The target is the CRISPR type III-B/RAMP module-associated protein Cmr5 from Myxococcota: MATLDQERAALAHRHVASFLEKDEGARKKYATMVHKLPALITSAGLCQALHFVQSRGNEDQKELLDHLAKQLRRVDDEIRDADALLKKVREAKLTTYLRLTHEATLCASWYRRMVQGVLKIDHADADRGNET

The starting design is a 77-residue minibinder: SNDELIQPLEDHVEEVMKDASPEQKKVLKEAQELLKKLKKGIATEEEINKVGDKMVKNGLPNIKEHLFFVIRKILQQ

Predicted complex (target, then binder):
Amino acid sequence: MATLDQERAALAHRHVASFLEKDEGARKKYATMVHKLPALITSAGLCQALHFVQSRGNEDQKELLDHLAKQLRRVDDEIRDADALLKKVREAKLTTYLRLTHEATLCASWYRRMVQGVLKIDHADADRGNET
Amino acid sequence: SNDELIQPLEDHVEEVMKDASPEQKKVLKEAQELLKKLKKGIATEEEINKVGDKMVKNGLPNIKEHLFFVIRKILQQ
């Protein structure tokens, strides 16, 4: 039986590995958003972080919302896709919002590890904008 | 301290109040009363959710987001 952390890692690996079939530009764009995500959640909160991805991300970067939706169904099974995830973070009661934020933070760490380990994209390139 | 986390949210509420509709102003005034309770440590989760729901219903989701962000920071201390 898999632990919750093993489940987070397995989905993150599968989702990140799906970018091995895409061109280098798509891989770098996705990795950049993955590396920004933890700091966005910490500084702006979950709802603003996810809407930043939606509003500022290109199509490759927005796939991160679908990936997180698959993960966050573990907290609330109404989260079936990116649109449902975005709606939930706007409308959730406090306890659910806090659980979603905690879970997203745990998952984001795994996506960063997988981007570094699977796509071989260094967090330093993605983190330059966050060092100021 | 909780006051240092809450003050920017109080300022945000006041700024949004300037251009708010009458119905939005009613909700924002309820938010101001909730923030006073938060400063005193007596705000309940039920009160927080009730105000949050009214914020969403009245087109003020950014204030709700800021409120929940502040509460998370308070709980992390």

The site on Cmr5 joins two mostly helical stretches, one around Thr42 to Gln48 and the other from Arg90 to Thr105. The binder meets them with its third and fourth helices. Nothing here has been measured; every structure and outcome is a prediction. Each design mutates the best binder so far, called the reference.

Design 1 changes Asn49 to Met and Arg72 to Ser. Asn49 touches target Lys93 and hydrogen-bonds to the backbone of target Leu94, while Arg72 lies against target Leu98 and Thr101. Is the pair an upgrade over the reference for predicted binding?

Result: No, it's a large downgrade. No reliable bound arrangement emerges. Methionine cannot replace the amide's hydrogen bond and serine has little reach, so either mutation could be responsible.

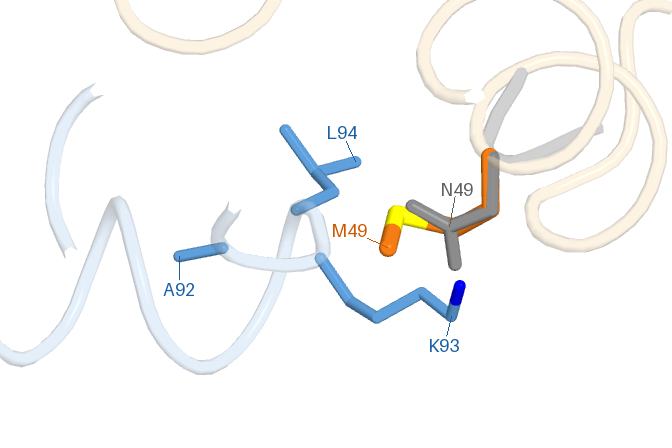
Asn49 to Met, overlaid on the reference pose near target Lys93 and Leu94, with the old side chain gray, the new one orange and target residues blue. Each close-up shows one of several predicted models, with close polar atoms joined by dashes; the description keeps to bonds found in a majority of the models.

Design 2 changes Glu45 to Arg, replacing a helix 3 residue that hydrogen-bonds to target Thr95. True or false: this variant is predicted to bind less tightly than the reference?

Result: True, far less tightly. Its placement on Cmr5 is uncertain. Arginine is longer and positive, and probably cannot stand in for glutamate as a hydrogen-bond acceptor.

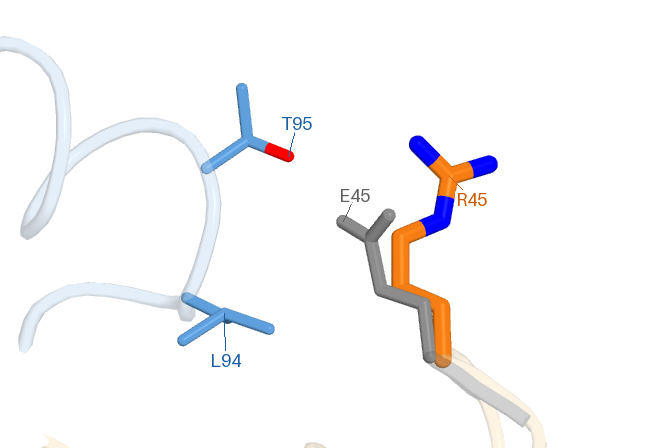
Glu45 to Arg, overlaid on the reference pose beside target Leu94 and Thr95.

Design 3 combines Glu45 to Asn with Asp53 to Glu. Glu45 bonds to target Thr95, and Asp53 forms a salt bridge with target Lys93. Does the pair raise predicted binding?

Result: It doesn't; it lowers it sharply. The complex is too uncertain to show contacts. Shortening one side chain and lengthening the other might misalign either polar link.

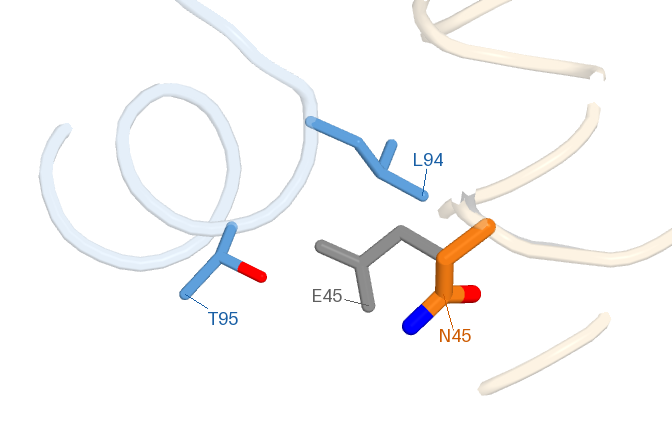
Glu45 to Asn, overlaid on the reference pose near target Leu94 and Thr95.

Design 4 changes Arg72 to Tyr, where helix 4 rests on target Leu98 and Thr101. Is this an upgrade for predicted binding?

Result: Yes, and it becomes the reference. Tyr72 keeps both contacts and reaches target His102. Elsewhere, binder Phe69 picks up target Thr42, and binder Lys64 loses its hydrogen bond to the backbone of target Ala92. A broad ring plausibly covers this partly nonpolar helix face better than a flexible, charged chain.

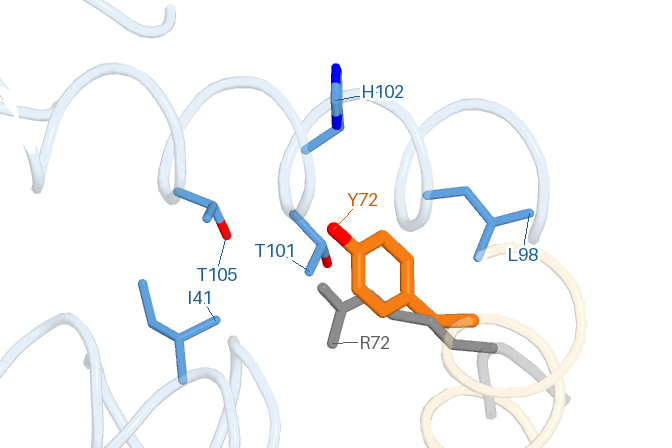
Arg72 to Tyr, with target Leu98, Thr101 and His102.

Design 5 changes Lys64 to Met. This helix 4 lysine hydrogen-bonds to the backbone of target Arg90. True or false: the variant is expected to bind less tightly than the reference?

Result: True, by a wide margin. The binder has no dependable modelled position. Methionine offers a similar shape without the amino group, which suggests that lysine's charged, hydrogen-donating tip is what matters.

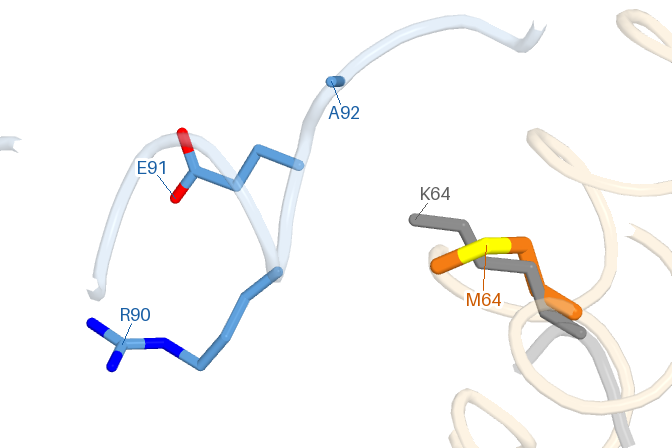
Lys64 to Met, with target Arg90, Glu91 and Ala92.

Design 6 changes Glu65 to Asp, at a helix 4 position touching target Cys47. Does this raise predicted binding?

Result: It doesn't; binding is flat, and Glu65 stays. Aspartate still touches target Cys47, so the extra length of glutamate seems unimportant.

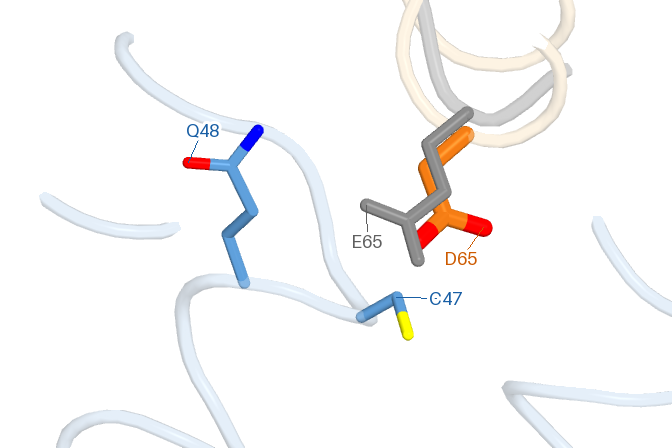
Glu65 to Asp, beside target Cys47 and Gln48.

Design 7 changes Asn49 to Asp. From helix 3, the asparagine contacts target Lys93 and bonds to the backbone of target Leu94. Is this an upgrade for computed binding?

Result: No, it's a sideways move, and Asn49 stays. Both interactions survive, probably because either side chain can offer an oxygen to the backbone. The added negative charge brings no evident benefit, even beside a lysine.

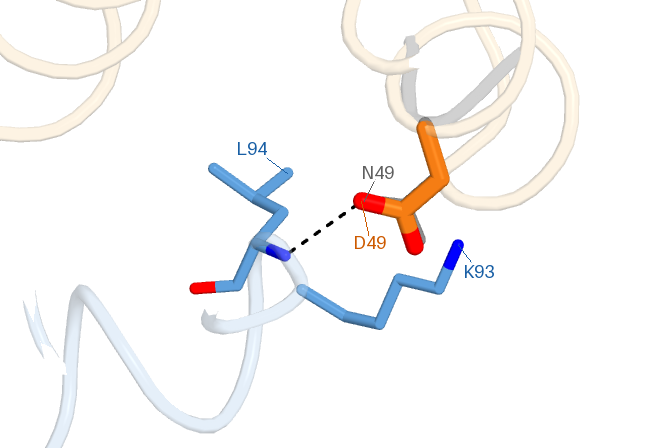
Asn49 to Asp, beside target Lys93 and Leu94.

Design 8 pairs Met55 to Leu with Tyr72 to Trp. Met55, in helix 3, has no lasting contact with Cmr5, while Tyr72 covers target Leu98, Thr101 and His102. True or false: this variant is predicted to bind less tightly than the reference?

Result: False; predicted binding is tighter, and both mutations carry forward. Trp72 touches target Leu98 and Thr101 but not His102, and binder Leu75 now meets target Leu98. Leu55 makes no regular contact either. The gain could reflect packing around target Leu98 or a change within the binder, so neither mutation can claim it alone.

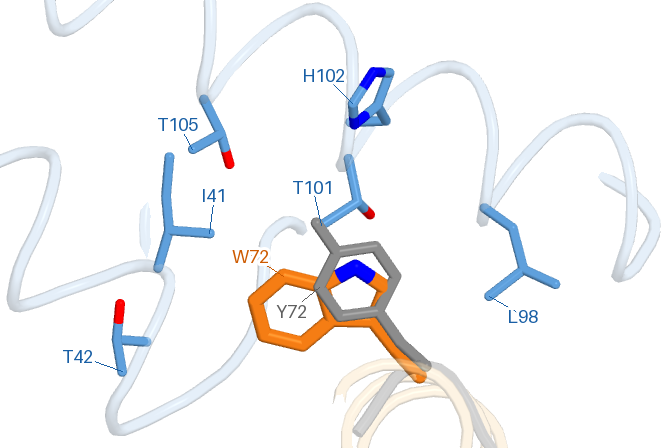
Tyr72 to Trp, with target Leu98, Thr101 and His102.

Design 9 changes Lys64 to Glu, reversing the charge of the residue bonded to the backbone of target Arg90. Does this raise predicted binding?

Result: It doesn't; it lowers it greatly. No convincing complex is found. A backbone carbonyl needs a hydrogen-bond donor, and a carboxylate would likely be repelled.

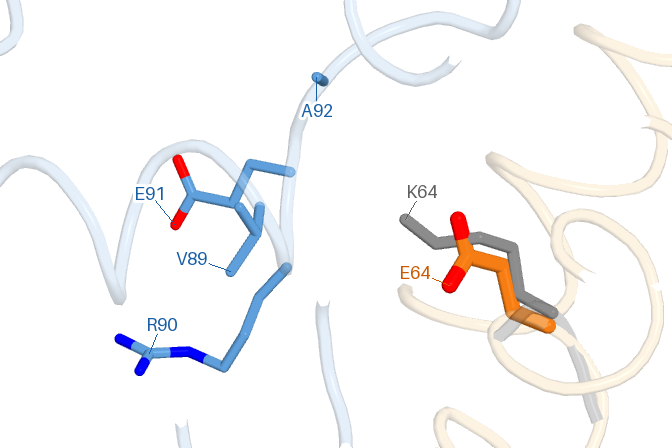
Lys64 to Glu, overlaid on the reference pose near target Arg90, Glu91 and Ala92.

Design 10 changes Lys64 to Ser, putting a small polar residue in place of that same partner of target Arg90. Is this an upgrade for modelled binding?

Result: No, it's a steep downgrade. Ser64 makes no consistent contact with Cmr5, and binder Phe68 loses touch with target Lys93. Serine can donate a hydrogen bond, but it appears too short to deliver one here.

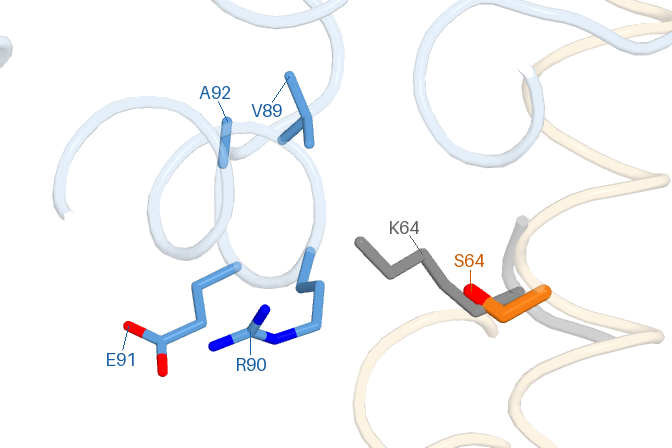
Lys64 to Ser, with target Val89 through Ala92.

Design 11 changes Trp72 to His. The tryptophan lies against target Leu98 and Thr101. True or false: the variant is predicted to bind less tightly than the reference?

Result: True, so Trp72 stays. His72 retains only target Leu98, and binder Leu75 loses its contact with that leucine. The smaller, more polar ring probably covers too little of the patch.

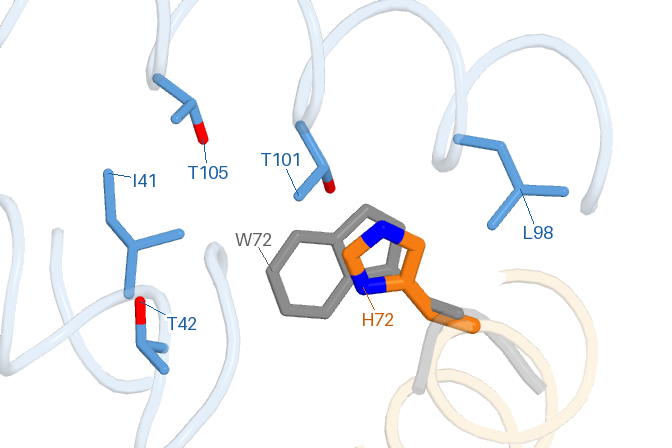
Trp72 to His, with target Leu98, Thr101 and Thr105.

Design 12 changes Phe69 to Asn. This helix 4 ring lies along target Thr42, Ser43, Ala44 and Gly45. Does the mutation raise predicted binding?

Result: It does, and Asn69 joins the reference. It hydrogen-bonds to the backbone of target Ala44 and to target Tyr97, while nestling against that tyrosine and target Gly45. Binder Leu75 loses target Leu98, so that contact looks dispensable. The likely lesson is that these polar groups on Cmr5 are better served by a bonding partner than by a nonpolar cover.

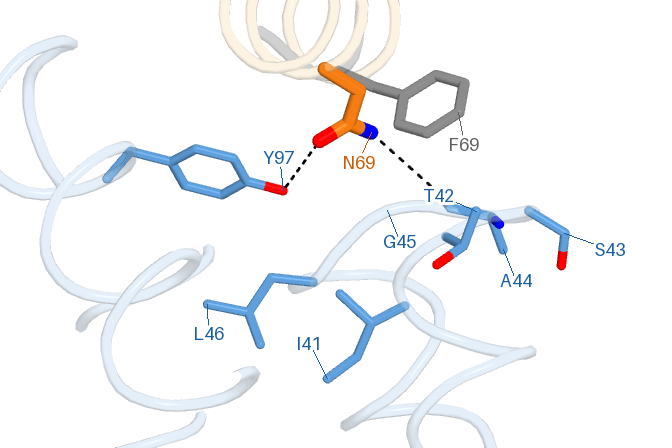
Phe69 to Asn, with target Thr42 through Gly45 and Tyr97.

Design 13 combines Glu45 to Ala with Lys64 to Trp. Glu45 touches target Leu94 and bonds to target Thr95, while Lys64 bonds to the backbone of target Arg90. Is the pair an upgrade for predicted binding?

Result: No, it's a severe downgrade. The binder cannot be placed with confidence. Both mutations remove a group that made a hydrogen bond, a plausible cause, though their shares cannot be separated.

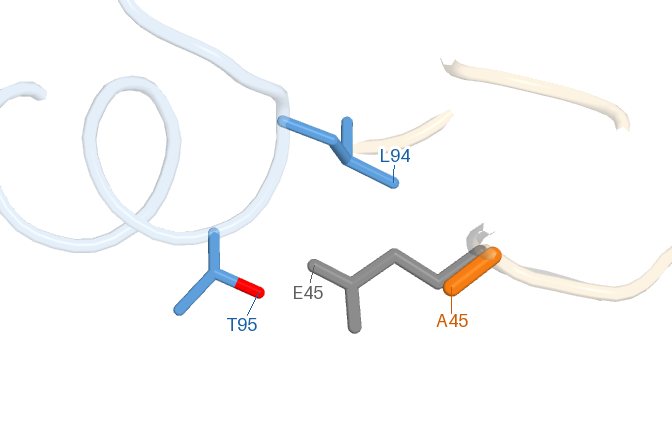
Glu45 to Ala, overlaid on the reference pose beside target Leu94 and Thr95.

Design 14 changes Trp72 to Tyr, now with Leu55 and Asn69 in the binder. The tryptophan contacts target Leu98 and Thr101. True or false: this variant is expected to bind less tightly than the reference?

Result: False; it is predicted to bind more tightly and becomes the reference. Tyr72 keeps both contacts, and it touches and hydrogen-bonds to target His102, which may explain its advantage. The gain in design 8 may therefore have come from Leu55, or Asn69 may have altered which ring fits best.

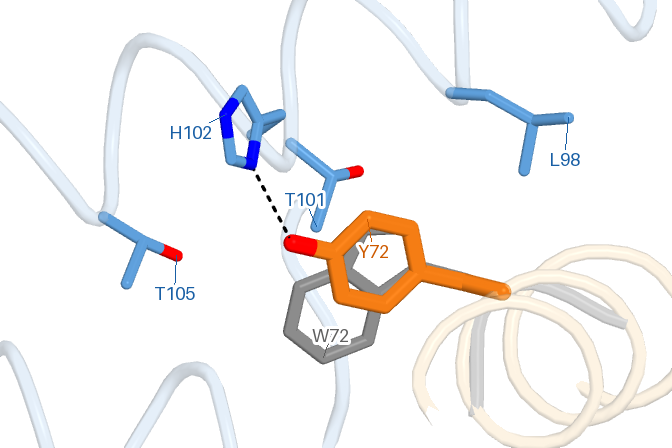
Trp72 to Tyr, with target Leu98, Thr101 and His102.

Design 15 pairs Glu65 to Leu with Asn69 to Phe. Glu65 touches target Cys47, and Asn69 bonds to target Ala44 and Tyr97. Does the pair raise predicted binding?

Result: It doesn't; it lowers it, and neither mutation is kept. Leu65 contacts target Cys47 and Tyr97, while Phe69 lies along target Thr42 through Gly45 without the hydrogen bonds. Design 12 points to their loss as the likely cost, but the leucine's own effect is unknown.

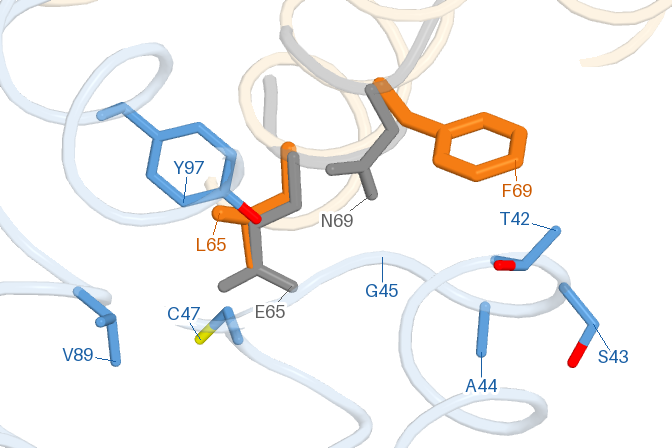
Asn69 to Phe and Glu65 to Leu, with target Ala44, Gly45, Cys47 and Tyr97.

Design 16 changes Ile71 to Met. This helix 4 isoleucine sits against target Leu94 and Leu98. Is this an upgrade for predicted binding?

Result: No, it's a downgrade. Met71 reaches only target Leu94, and binder Asn69 loses its packing against target Tyr97. Branched isoleucine probably fills the space between the leucines better than flexible methionine.

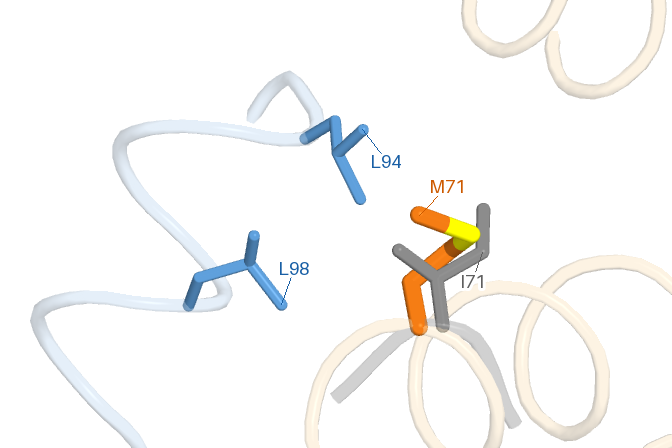
Ile71 to Met, beside target Leu94 and Leu98.

The best binder overall is design 14: SNDELIQPLEDHVEEVMKDASPEQKKVLKEAQELLKKLKKGIATEEEINKVGDKLVKNGLPNIKEHLFNVIYKILQQ

It carries Met55 to Leu, Phe69 to Asn and Arg72 to Tyr. Its interface is modelled with confidence, and its predicted binding is far better than that of the starting design.

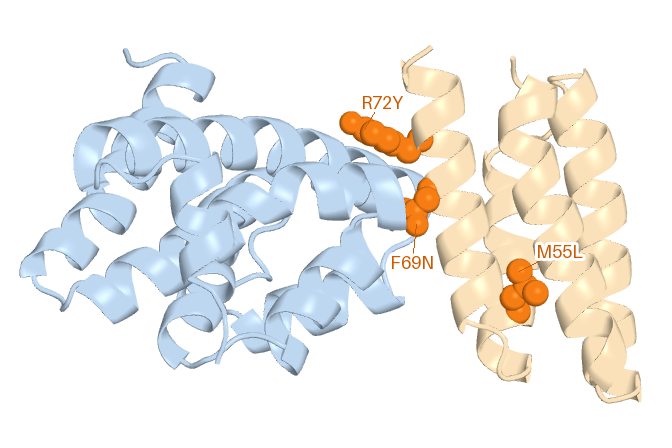
The final complex, with Cmr5 pale blue, the binder pale orange and the side chains that differ from the start as orange spheres.

So what does Cmr5 want from a binder? The predictions favor a nonpolar center ringed by well-placed polar groups. At the center, binder Phe68 and Ile71 together cover target Leu94, Tyr97 and Leu98, although Phe68 is never varied. Around them, helix 4 does best with Lys64 as a long donor to the backbone of target Arg90, Asn69 as a small amide linking target Ala44 and Tyr97, and Tyr72 as a large ring that also bonds to target His102.

On helix 3, the predictions favor keeping Glu45 for target Thr95, Asn or Asp at 49 for the backbone of target Leu94, and Asp53 for target Lys93, though Asp53 is never mutated alone. Binder position 65 accepts either acid. The predictions argue against replacing Lys64, reversing the charge at 45, returning phenylalanine to 69, or putting methionine at 71 or histidine at 72.